# Dressing a Nanobody for a Mixed Strand Surface

Some protein surfaces offer a binder one clear invitation, such as a deep greasy pocket or a strongly charged patch. This one offers several at once. Exposed β-strands present oily side chains beside small polar ones, acidic residues sit among them, and the nearby loops carry positive charge. A binder has to cover the oily parts without burying polar groups that go unsatisfied, and it has to match charges at the edges.

The target is a DUF3168 domain-containing protein, and the binder is a nanobody, a single antibody domain that makes contact mostly through three loops, CDR1, CDR2 and CDR3. Every structure and every outcome described here was computed; nothing was measured in a laboratory.

Target sequence: MLLSEVREYLKTKIECPQWYIGKIDATKEQCIGIYSIRGPRNHIALGGLENTSYSTKAISILVHWGKNANIAEQKAQEVFNVLFGQDAVIGGKRVIDFKMITTEPIGVGTDKNNIYEYVIEVNIIHER

Starting nanobody: EVQLVESGGGLVQAGGSLRLSCVASGITGSLIFMAWYRQPPGNERDWVATIAIRRTDYADSVKGRFTVSRDNAKNTLYLQMNSLEPEDTATYYCWDQKRDIWGQGTLVTVSS

Folding the sequences together gives this model.
């Protein structure tokens, strides 16, 4: 599963002026970045790849959302809610579960431009 | 702007320990998506460990021996390396994934 496929799914659910993969442009007042946290790794069950029916994509989502803390928190919660407990198809693959590693959006303060930032960490468990 | 500087490398005997530091300067905000990589002599850069908000992960070759940690008050990332083996000989780099910035590296040599 590609980060760009995750971005396209989120774009169908969330209004956001700018989306980024693997970085952000911090000069934007409102944007969302999608990051892969792990190095290259395949989950292999005993008996090799042909015996597994699902894969896991571990991502972090950075919500970089303006100078009002309440608005930024509400946006981060909106992003969390389009994942937690939802059914989805991403990149033509059925999502079995969104395993939320962060049980809520985690506020990480402001950046150098006084923009509030929140992080959501999730494992996307999906069909191969 | 933002710079990452690794330190704490050196020569150590097999079975020994080292603690690497990665100090971020010019940063405003938190270190949130950080990693350690290593490049053995004559080889490609290999992933070692990642630290995010609520999770850490390790390459299988170092799991149980290495520990990554972060001190956001000091803008510093750490790698505690125990039970070092000659195969751990490499230049170790920190990576700020959010900003896509690498440090210059610090050399670790493990003698038998």
């Amino acid at each position: 599963m590609l980060l760009s496929e995750v971005r396209e799914y989120l774009k169908t659910k969330i209004e956001c002026p700018q989306w980024y993969i693997g970085k952000i442009d911090a000069t934007k007042e409102q944007c969302i970045g999608i990051y892969s946290i792990r190095g290259p790794r395949n989950h292999i069950a005993l008996g090799g790849l042909e015996n597994t029916s699902y894969s896991t994509k571990a991502i972090s989502i950075l919500v970089h959302w303006g100078k009002n803390a309440n608005i930024a928190e509400q946006k981060a919660q909106e992003v969390f809610n389009v994942l937690f407990g939802q059914d989805a198809v991403i990149g033509g693959k059925r999502v079995i579960d969104f395993k939320m590693i962060t049980t809520e959006p985690i506020g990480v303060g402001t950046d150098k431009n006084n923009i509030y930032e929140y992080v959501i960490e999730v494992n996307i468990i999906h069909e191969r | 702007e933002v710079q990452l500087v690794e330190s704490g490398g050196g020569l150590v005997q097999a079975g020994g320990s080292l603690r690497l530091s990665c100090v971020a300067s010019g940063i405003t905000g938190s270190l949130i998506f950080m990693a350690w990589y290593r490049q053995p002599p004559g080889n490609e850069r290999d992933w070692v460990a990642t630290i995010a908000i609520r999770r850490t992960d390790y390459a299988d070759s170092v799991k149980g021996r290495f520990t990554v940690s972060r001190d956001n008050a000091k803008n510093t990332l750490y790698l505690q390396m125990n039970s070092l083996e000659p195969e751990d000989t490499a230049t170790y780099y920190c990576w700020d994934q959010k900003r896509d910035i690498w440090g210059q590296g610090t050399l670790v040599t493990v003698s038998s």

Residues are numbered sequentially along each chain, so the nanobody numbers do not follow an antibody scheme. In the starting model, the nanobody's Ile32 and Phe33 (CDR1) and Ile53 (CDR2) lay over target strand residues including Tyr35, Val108 and Val119. Its Lys98 (CDR3) formed a salt bridge with the target's Glu117. Each trial below was compared with the reference, meaning the best design so far.

## Trial 1: Phe33→Tyr

Phe33→Tyr, in CDR1, left predicted affinity about level, and the reference stayed as it was. Phe33 had rested against the target's Tyr35, Ser60 and Val119. Tyr33 kept the first two, added a hydrogen bond to Ser60 and touched Ile37, but lost Val119. The new polar contact may simply have offset the lost oily one.

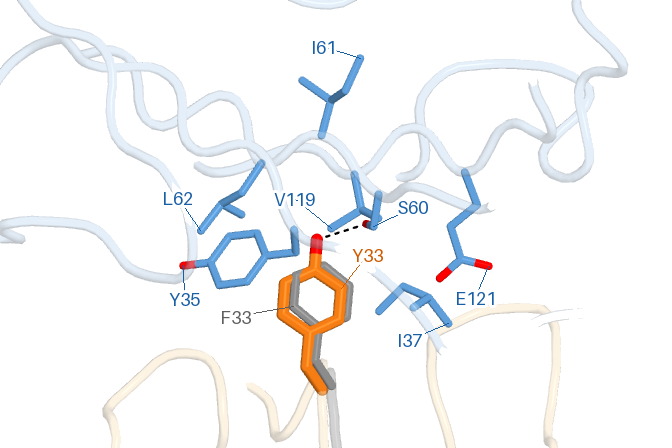
Close-up of Phe33→Tyr, with the old side chain in gray, the new one in orange and target residues, including Tyr35, Ile37, Ser60 and Val119, in blue. These views use one predicted model apiece and draw its polar contacts as dashes; some don't hold up in repeat predictions, and the text doesn't count them.

## Trial 2: Ala52→Val

Ala52→Val, in CDR2, ranked about the same as the reference, which was kept. Ala52 made only slight contact with the target's Ile37 and Glu121, and Val52 filled in against both. Nearby, the nanobody's Arg55 gained a salt bridge with Glu121, while Ile53 lost its packing there and Lys63 came close to the target's like-charged Arg38. These mixed changes give no clear reason for a shift either way.

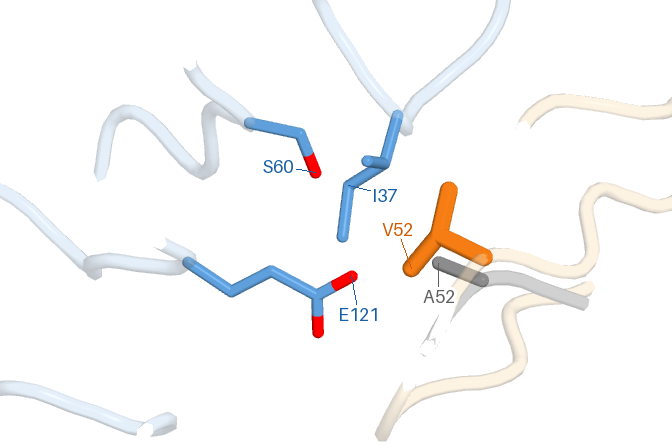
Close-up of Ala52→Val beside target residues Ile37, Ser60 and Glu121.

## Trial 3: Ala52→Arg

With Ala52→Arg, at the same CDR2 position, the design was expected to be a weaker binder, so the reference did not change. The Arg52 side chain reached the backbone of the target's Ser36 with a hydrogen bond and lay along Ile37. Meanwhile, the nanobody's Arg55 lost its hydrogen bond to the backbone of Ile59. A large charged side chain may cost more to place here than its new contacts repay.

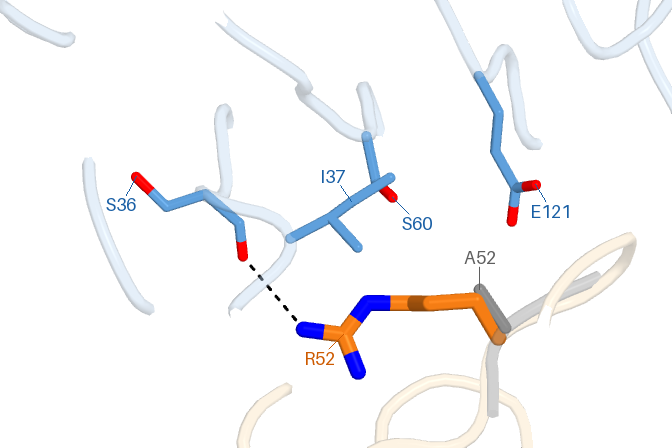
Close-up of Ala52→Arg beside target residues Ser36, Ile37, Ser60 and Glu121.

## Trial 4: Arg55→Gln

Arg55→Gln, in CDR2, brought a predicted gain and became the new reference. Arg55 had touched the target's Ile101 while its side chain hydrogen-bonded to Asn123 and to the backbone of Ile59. Gln55 gave up the Ile59 bond, kept Ile101 and Asn123, and added contact with Ile37. One likely reason is that an uncharged polar side chain sits more comfortably between two isoleucines while still satisfying Asn123.

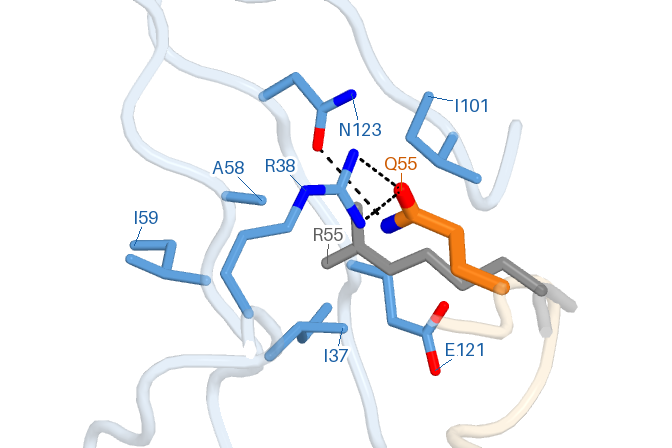
Close-up of Arg55→Gln near target residues Ile37, Ile59, Ile101 and Asn123.

## Trial 5: Phe33→Ile

Predicted affinity increased with Phe33→Ile, in CDR1, and this design was carried forward as the reference. Ile33 kept contact with the target's Tyr35 and picked up Ile37, but gave up Ser60 and Val119. Its neighbor Ile32 now covered Val119 and Leu62, so that oily area was not abandoned. The pattern suggests that a smaller, still fully hydrophobic side chain suits this spot.

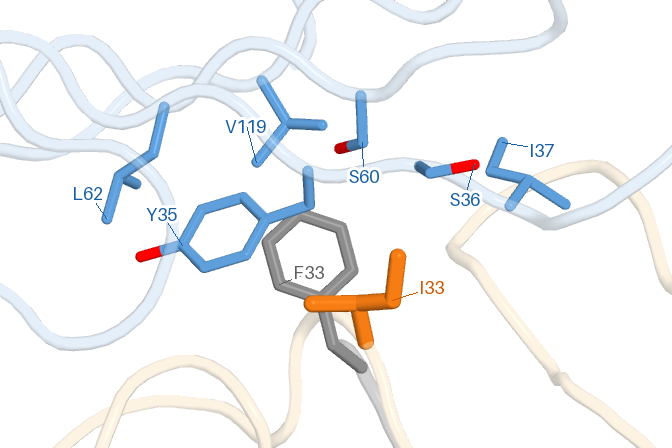
Close-up of Phe33→Ile near target residues Tyr35, Ile37, Ser60, Leu62 and Val119.

## Trial 6: Ile33→Gln

Ile33→Gln, at the position just changed, ranked far worse, and the reference held. Gln33 stayed against the target's Ile37 and its side chain hydrogen-bonded to the backbone of Ser36, but contact with Tyr35 disappeared. Farther away, the nanobody's Ile32 lost Leu62, and the backbone hydrogen bond between Lys98 and the target's Ile24 was gone. A polar side chain probably pays a price in this oily setting that one hydrogen bond does not cover.

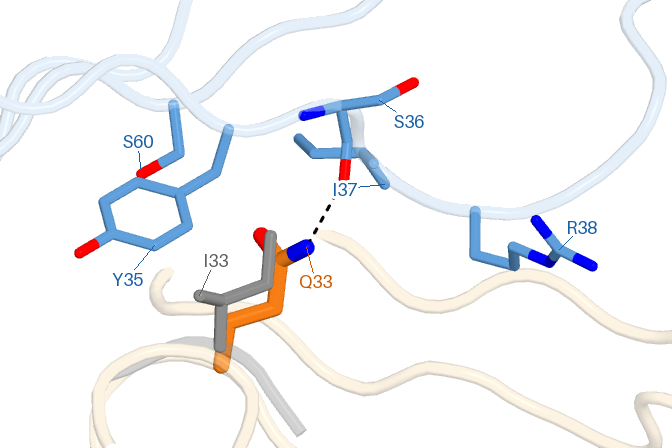
Close-up of Ile33→Gln near target residues Tyr35, Ser36, Ile37 and Ser60.

## Trial 7: Ile32→His

Next door in CDR1, Ile32→His caused a large predicted loss, and the reference was retained. Ile32 had spanned the target's Leu62, Val108 and Val119. His32 kept only Val119 from that group, adding Tyr35 and a hydrogen bond to Ser60. The Lys98 backbone bond to Ile24 was lost here too. The likely problem is a more polar ring standing in for an aliphatic side chain on a mostly oily patch.

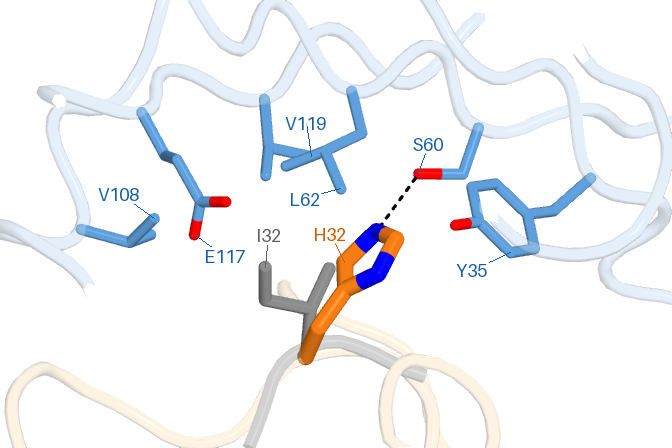
Close-up of Ile32→His near target residues Tyr35, Ser60, Leu62, Val108 and Val119.

## Trial 8: Ala52→Phe + Ile53→Glu + Lys98→Arg

The combination Ala52→Phe + Ile53→Glu + Lys98→Arg, two edits in CDR2 and one in CDR3, ranked far worse than the reference, which stayed in place. In the reference, Ala52 touched the target's Ile37, Ile53 covered Val119, and Lys98 paired with Glu117 while also contacting Ile24 and Leu62. The model gave no trustworthy placement for the edited nanobody, so its new contacts cannot be read. Glu53 would put negative charge where an oily side chain had been, close to the target's Glu121, but the three edits came together and the blame cannot be divided.

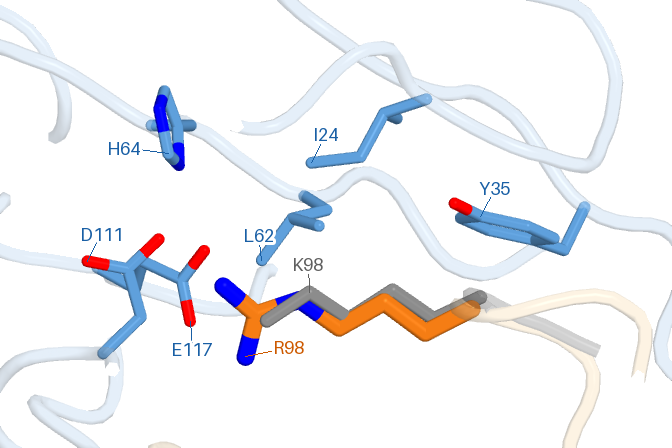
Close-up of Lys98→Arg, with the variant laid onto the earlier design's pose, near target residues Ile24, Leu62 and Glu117.

## Trial 9: Arg54→Leu

Arg54→Leu, in CDR2, produced no real change in predicted affinity, and the reference was not replaced. Arg54 had rested against the target's Thr102, with its backbone hydrogen-bonded to Glu121. Leu54 kept both and added Ile101 and Ile106. That extra oily contact did not translate into a better rank, and the contacts alone do not say why.

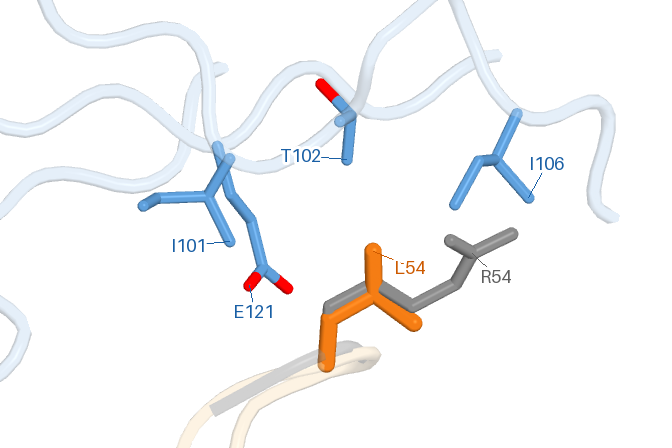
Close-up of Arg54→Leu near target residues Ile101, Thr102, Ile106 and Glu121.

## Trial 10: Asp57→Phe

Asp57→Phe, at the edge of CDR2, was predicted to weaken binding, leaving the reference unchanged. Asp57 had lain against the target's Arg38, and its side chain hydrogen-bonded to the backbone of Gly39. Phe57 touched Ile37 and Arg38 but lost that bond, along with the negative charge. An acidic group beside a positively charged arginine is a natural match, and its loss may explain the result. Shifts elsewhere, including Ile32 letting go of Leu62 and Val108, may also have contributed.

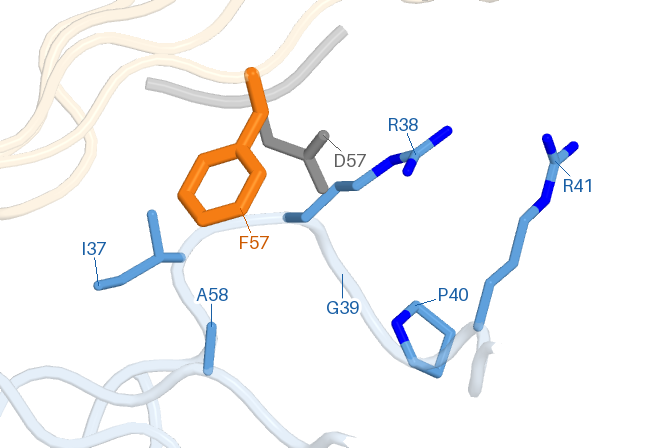
Close-up of Asp57→Phe near target residues Ile37, Arg38, Gly39 and Arg41.

## Trial 11: Ile53→Ala

Ile53→Ala, in CDR2, ranked worse, so the reference carried on. Ile53 had covered the target's Val119 with its side chain while its backbone hydrogen-bonded to Glu121. Ala53 kept the backbone bond but no longer reached Val119. The lost oily contact is the simplest explanation, since the hydrogen bond survived.

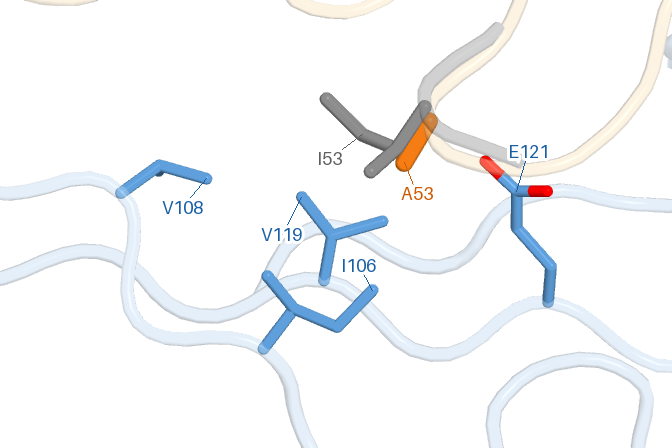
Close-up of Ile53→Ala near target residues Ile106, Val108, Val119 and Glu121.

## Trial 12: Ile32→Val

Ile32→Val, in CDR1, was expected to make a weaker binder, and the reference remained. The edit removes just one carbon, yet Val32 held on only to the target's Val119, losing Leu62 and Val108. Other contacts moved as well: Ile33 left Tyr35, and Lys98 lost its contacts with Ile24. The shorter side chain probably covers too little of the oily patch.

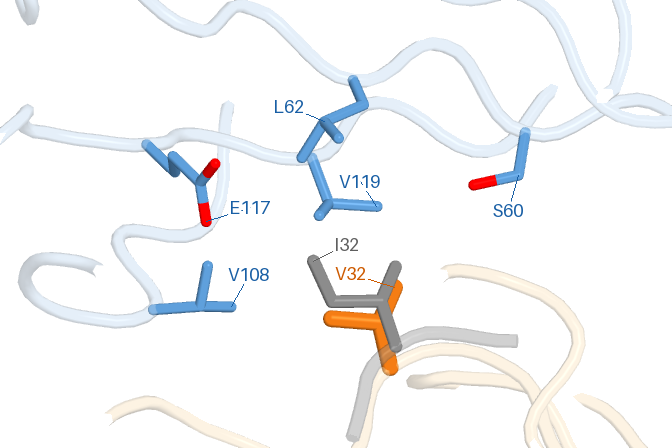
Close-up of Ile32→Val near target residues Leu62, Val108 and Val119.

## Trial 13: Ile53→Lys

Ile53→Lys, in CDR2, led to a large predicted drop in affinity, and the reference stood. The Ile53 it replaced covered the target's Val119 and hydrogen-bonded to Glu121 through its backbone. No reliable placement emerged for the Lys53 design, so its contacts cannot be described. A positive charge could in principle suit nearby Glu121, but placing it where an oily side chain met Val119 is probably unfavorable.

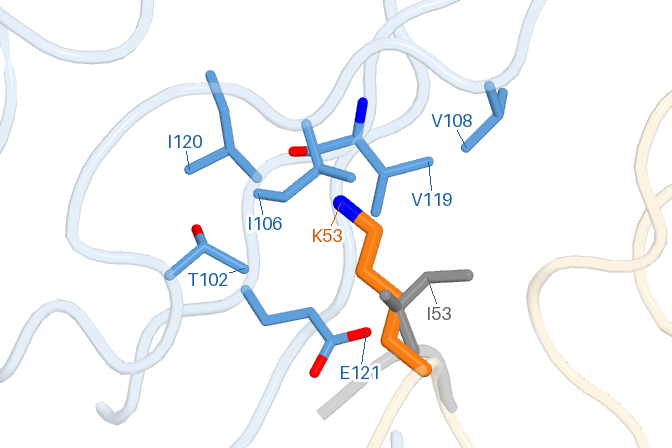
Close-up of Ile53→Lys, with the variant laid onto the earlier design's pose, near target residues Ile106, Val119 and Glu121.

## Trial 14: Thr50→Ile

Thr50→Ile, in CDR2, ranked level with the reference, which was kept. Both side chains rested against the target's Ile37. Around them, the nanobody's Ile53 gained contact with Glu121, and Trp47 lost contact with Arg38. With the main contact preserved, there was little to separate the two designs.

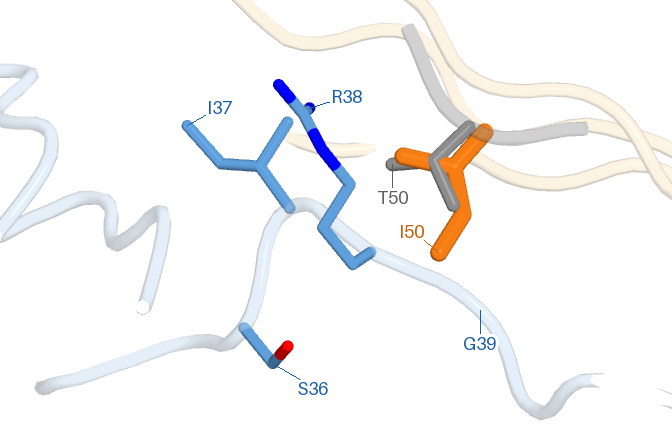
Close-up of Thr50→Ile near target residues Ser36, Ile37, Arg38 and Gly39.

## Trial 15: Ile33→Thr

Ile33→Thr, in CDR1, ranked worse, and the reference stayed put. Ile33 had touched the target's Tyr35 and Ile37, whereas Thr33 held no lasting contact with the target. Gln55 also lost its hydrogen bond to Asn123, and Lys98 lost its backbone bond to Ile24. Threonine is smaller and more polar than isoleucine, which probably leaves the oily surface poorly covered.

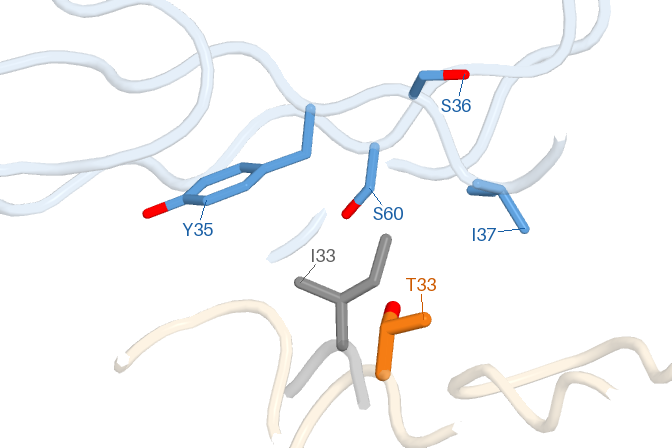
Close-up of Ile33→Thr near target residues Tyr35, Ser36, Ile37 and Ser60.

## Trial 16: Ser30→Arg + Asp57→Glu + Gln97→Met

Ser30→Arg + Asp57→Glu + Gln97→Met, one edit in each CDR, gave a predicted gain and became the reference. Arg30 lay against the target's Val108, replacing the Ser30 side chain's hydrogen bond to that residue's backbone. Glu57 exchanged the bond to Gly39's backbone for a salt bridge with Arg38, and also touched Ile37. Met97 kept the contact with Tyr35 that Gln97 had made. The new charge pairing is a plausible contributor, but the edits were never separated, so none can claim the gain.

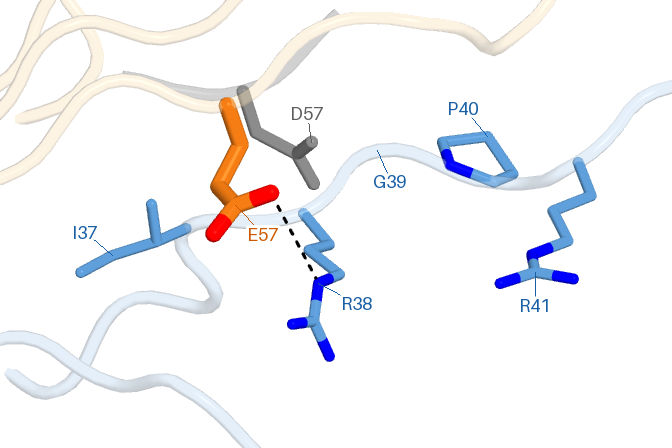
Close-up of Asp57→Glu near target residues Ile37, Arg38, Gly39 and Arg41.

## The best design

The best design overall was the one from trial 16, which also carries Gln55 and Ile33 from trials 4 and 5. It ranked far better than the starting nanobody, and its predicted interface is confident. Whether it binds in reality is unknown.

Final nanobody: EVQLVESGGGLVQAGGSLRLSCVASGITGRLIIMAWYRQPPGNERDWVATIAIRQTEYADSVKGRFTVSRDNAKNTLYLQMNSLEPEDTATYYCWDMKRDIWGQGTLVTVSS

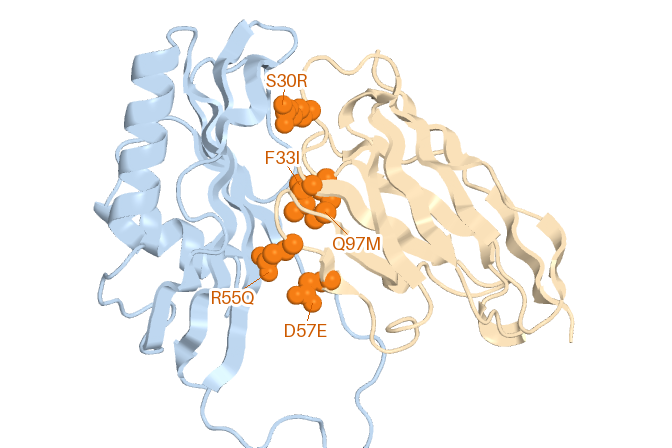
The whole final complex, with the target in pale blue, the nanobody in pale orange and the side chains that differ from the start as orange spheres.

## What this target wants from a binder

The predictions favor an oily center. Positions 32 and 33 of the nanobody carry much of it, facing the target's Tyr35, Val108 and Val119. Isoleucine ranked best at both. At 32, trimming to valine cost something and histidine cost far more. At 33, phenylalanine and tyrosine ranked alike, isoleucine improved on phenylalanine, and threonine and especially glutamine fell behind isoleucine. Position 53 also favors isoleucine, which covers Val119: alanine ranked worse and lysine far worse, while glutamate was tried only within a failing combination.

Around that center, the needs change. Position 55 favors glutamine over arginine, with contact to Ile37 and Ile101 and a hydrogen bond to Asn123. Position 52 tolerated valine but not arginine; phenylalanine there was never tested alone. Positions 50 and 54 were forgiving in the single edits tried, so they look like poor places to expect large gains.

At the edge, position 57 seems to favor an acidic side chain near the target's Arg38. Phenylalanine ranked worse than aspartate, and glutamate appeared in the best design, though alongside two other edits. Arg30 and Met97 share that uncertainty. Lys98 pairs with Glu117 and is a sensible contact to keep, although its only replacement came in a combination.

The broader lesson is to judge a new contact by what it displaces. Several edits gained a hydrogen bond or extra packing and still ranked no better. On this surface, the predictions favor keeping the oily center aliphatic, avoiding polar or charged side chains there, and saving charge for the edges where the target offers its opposite.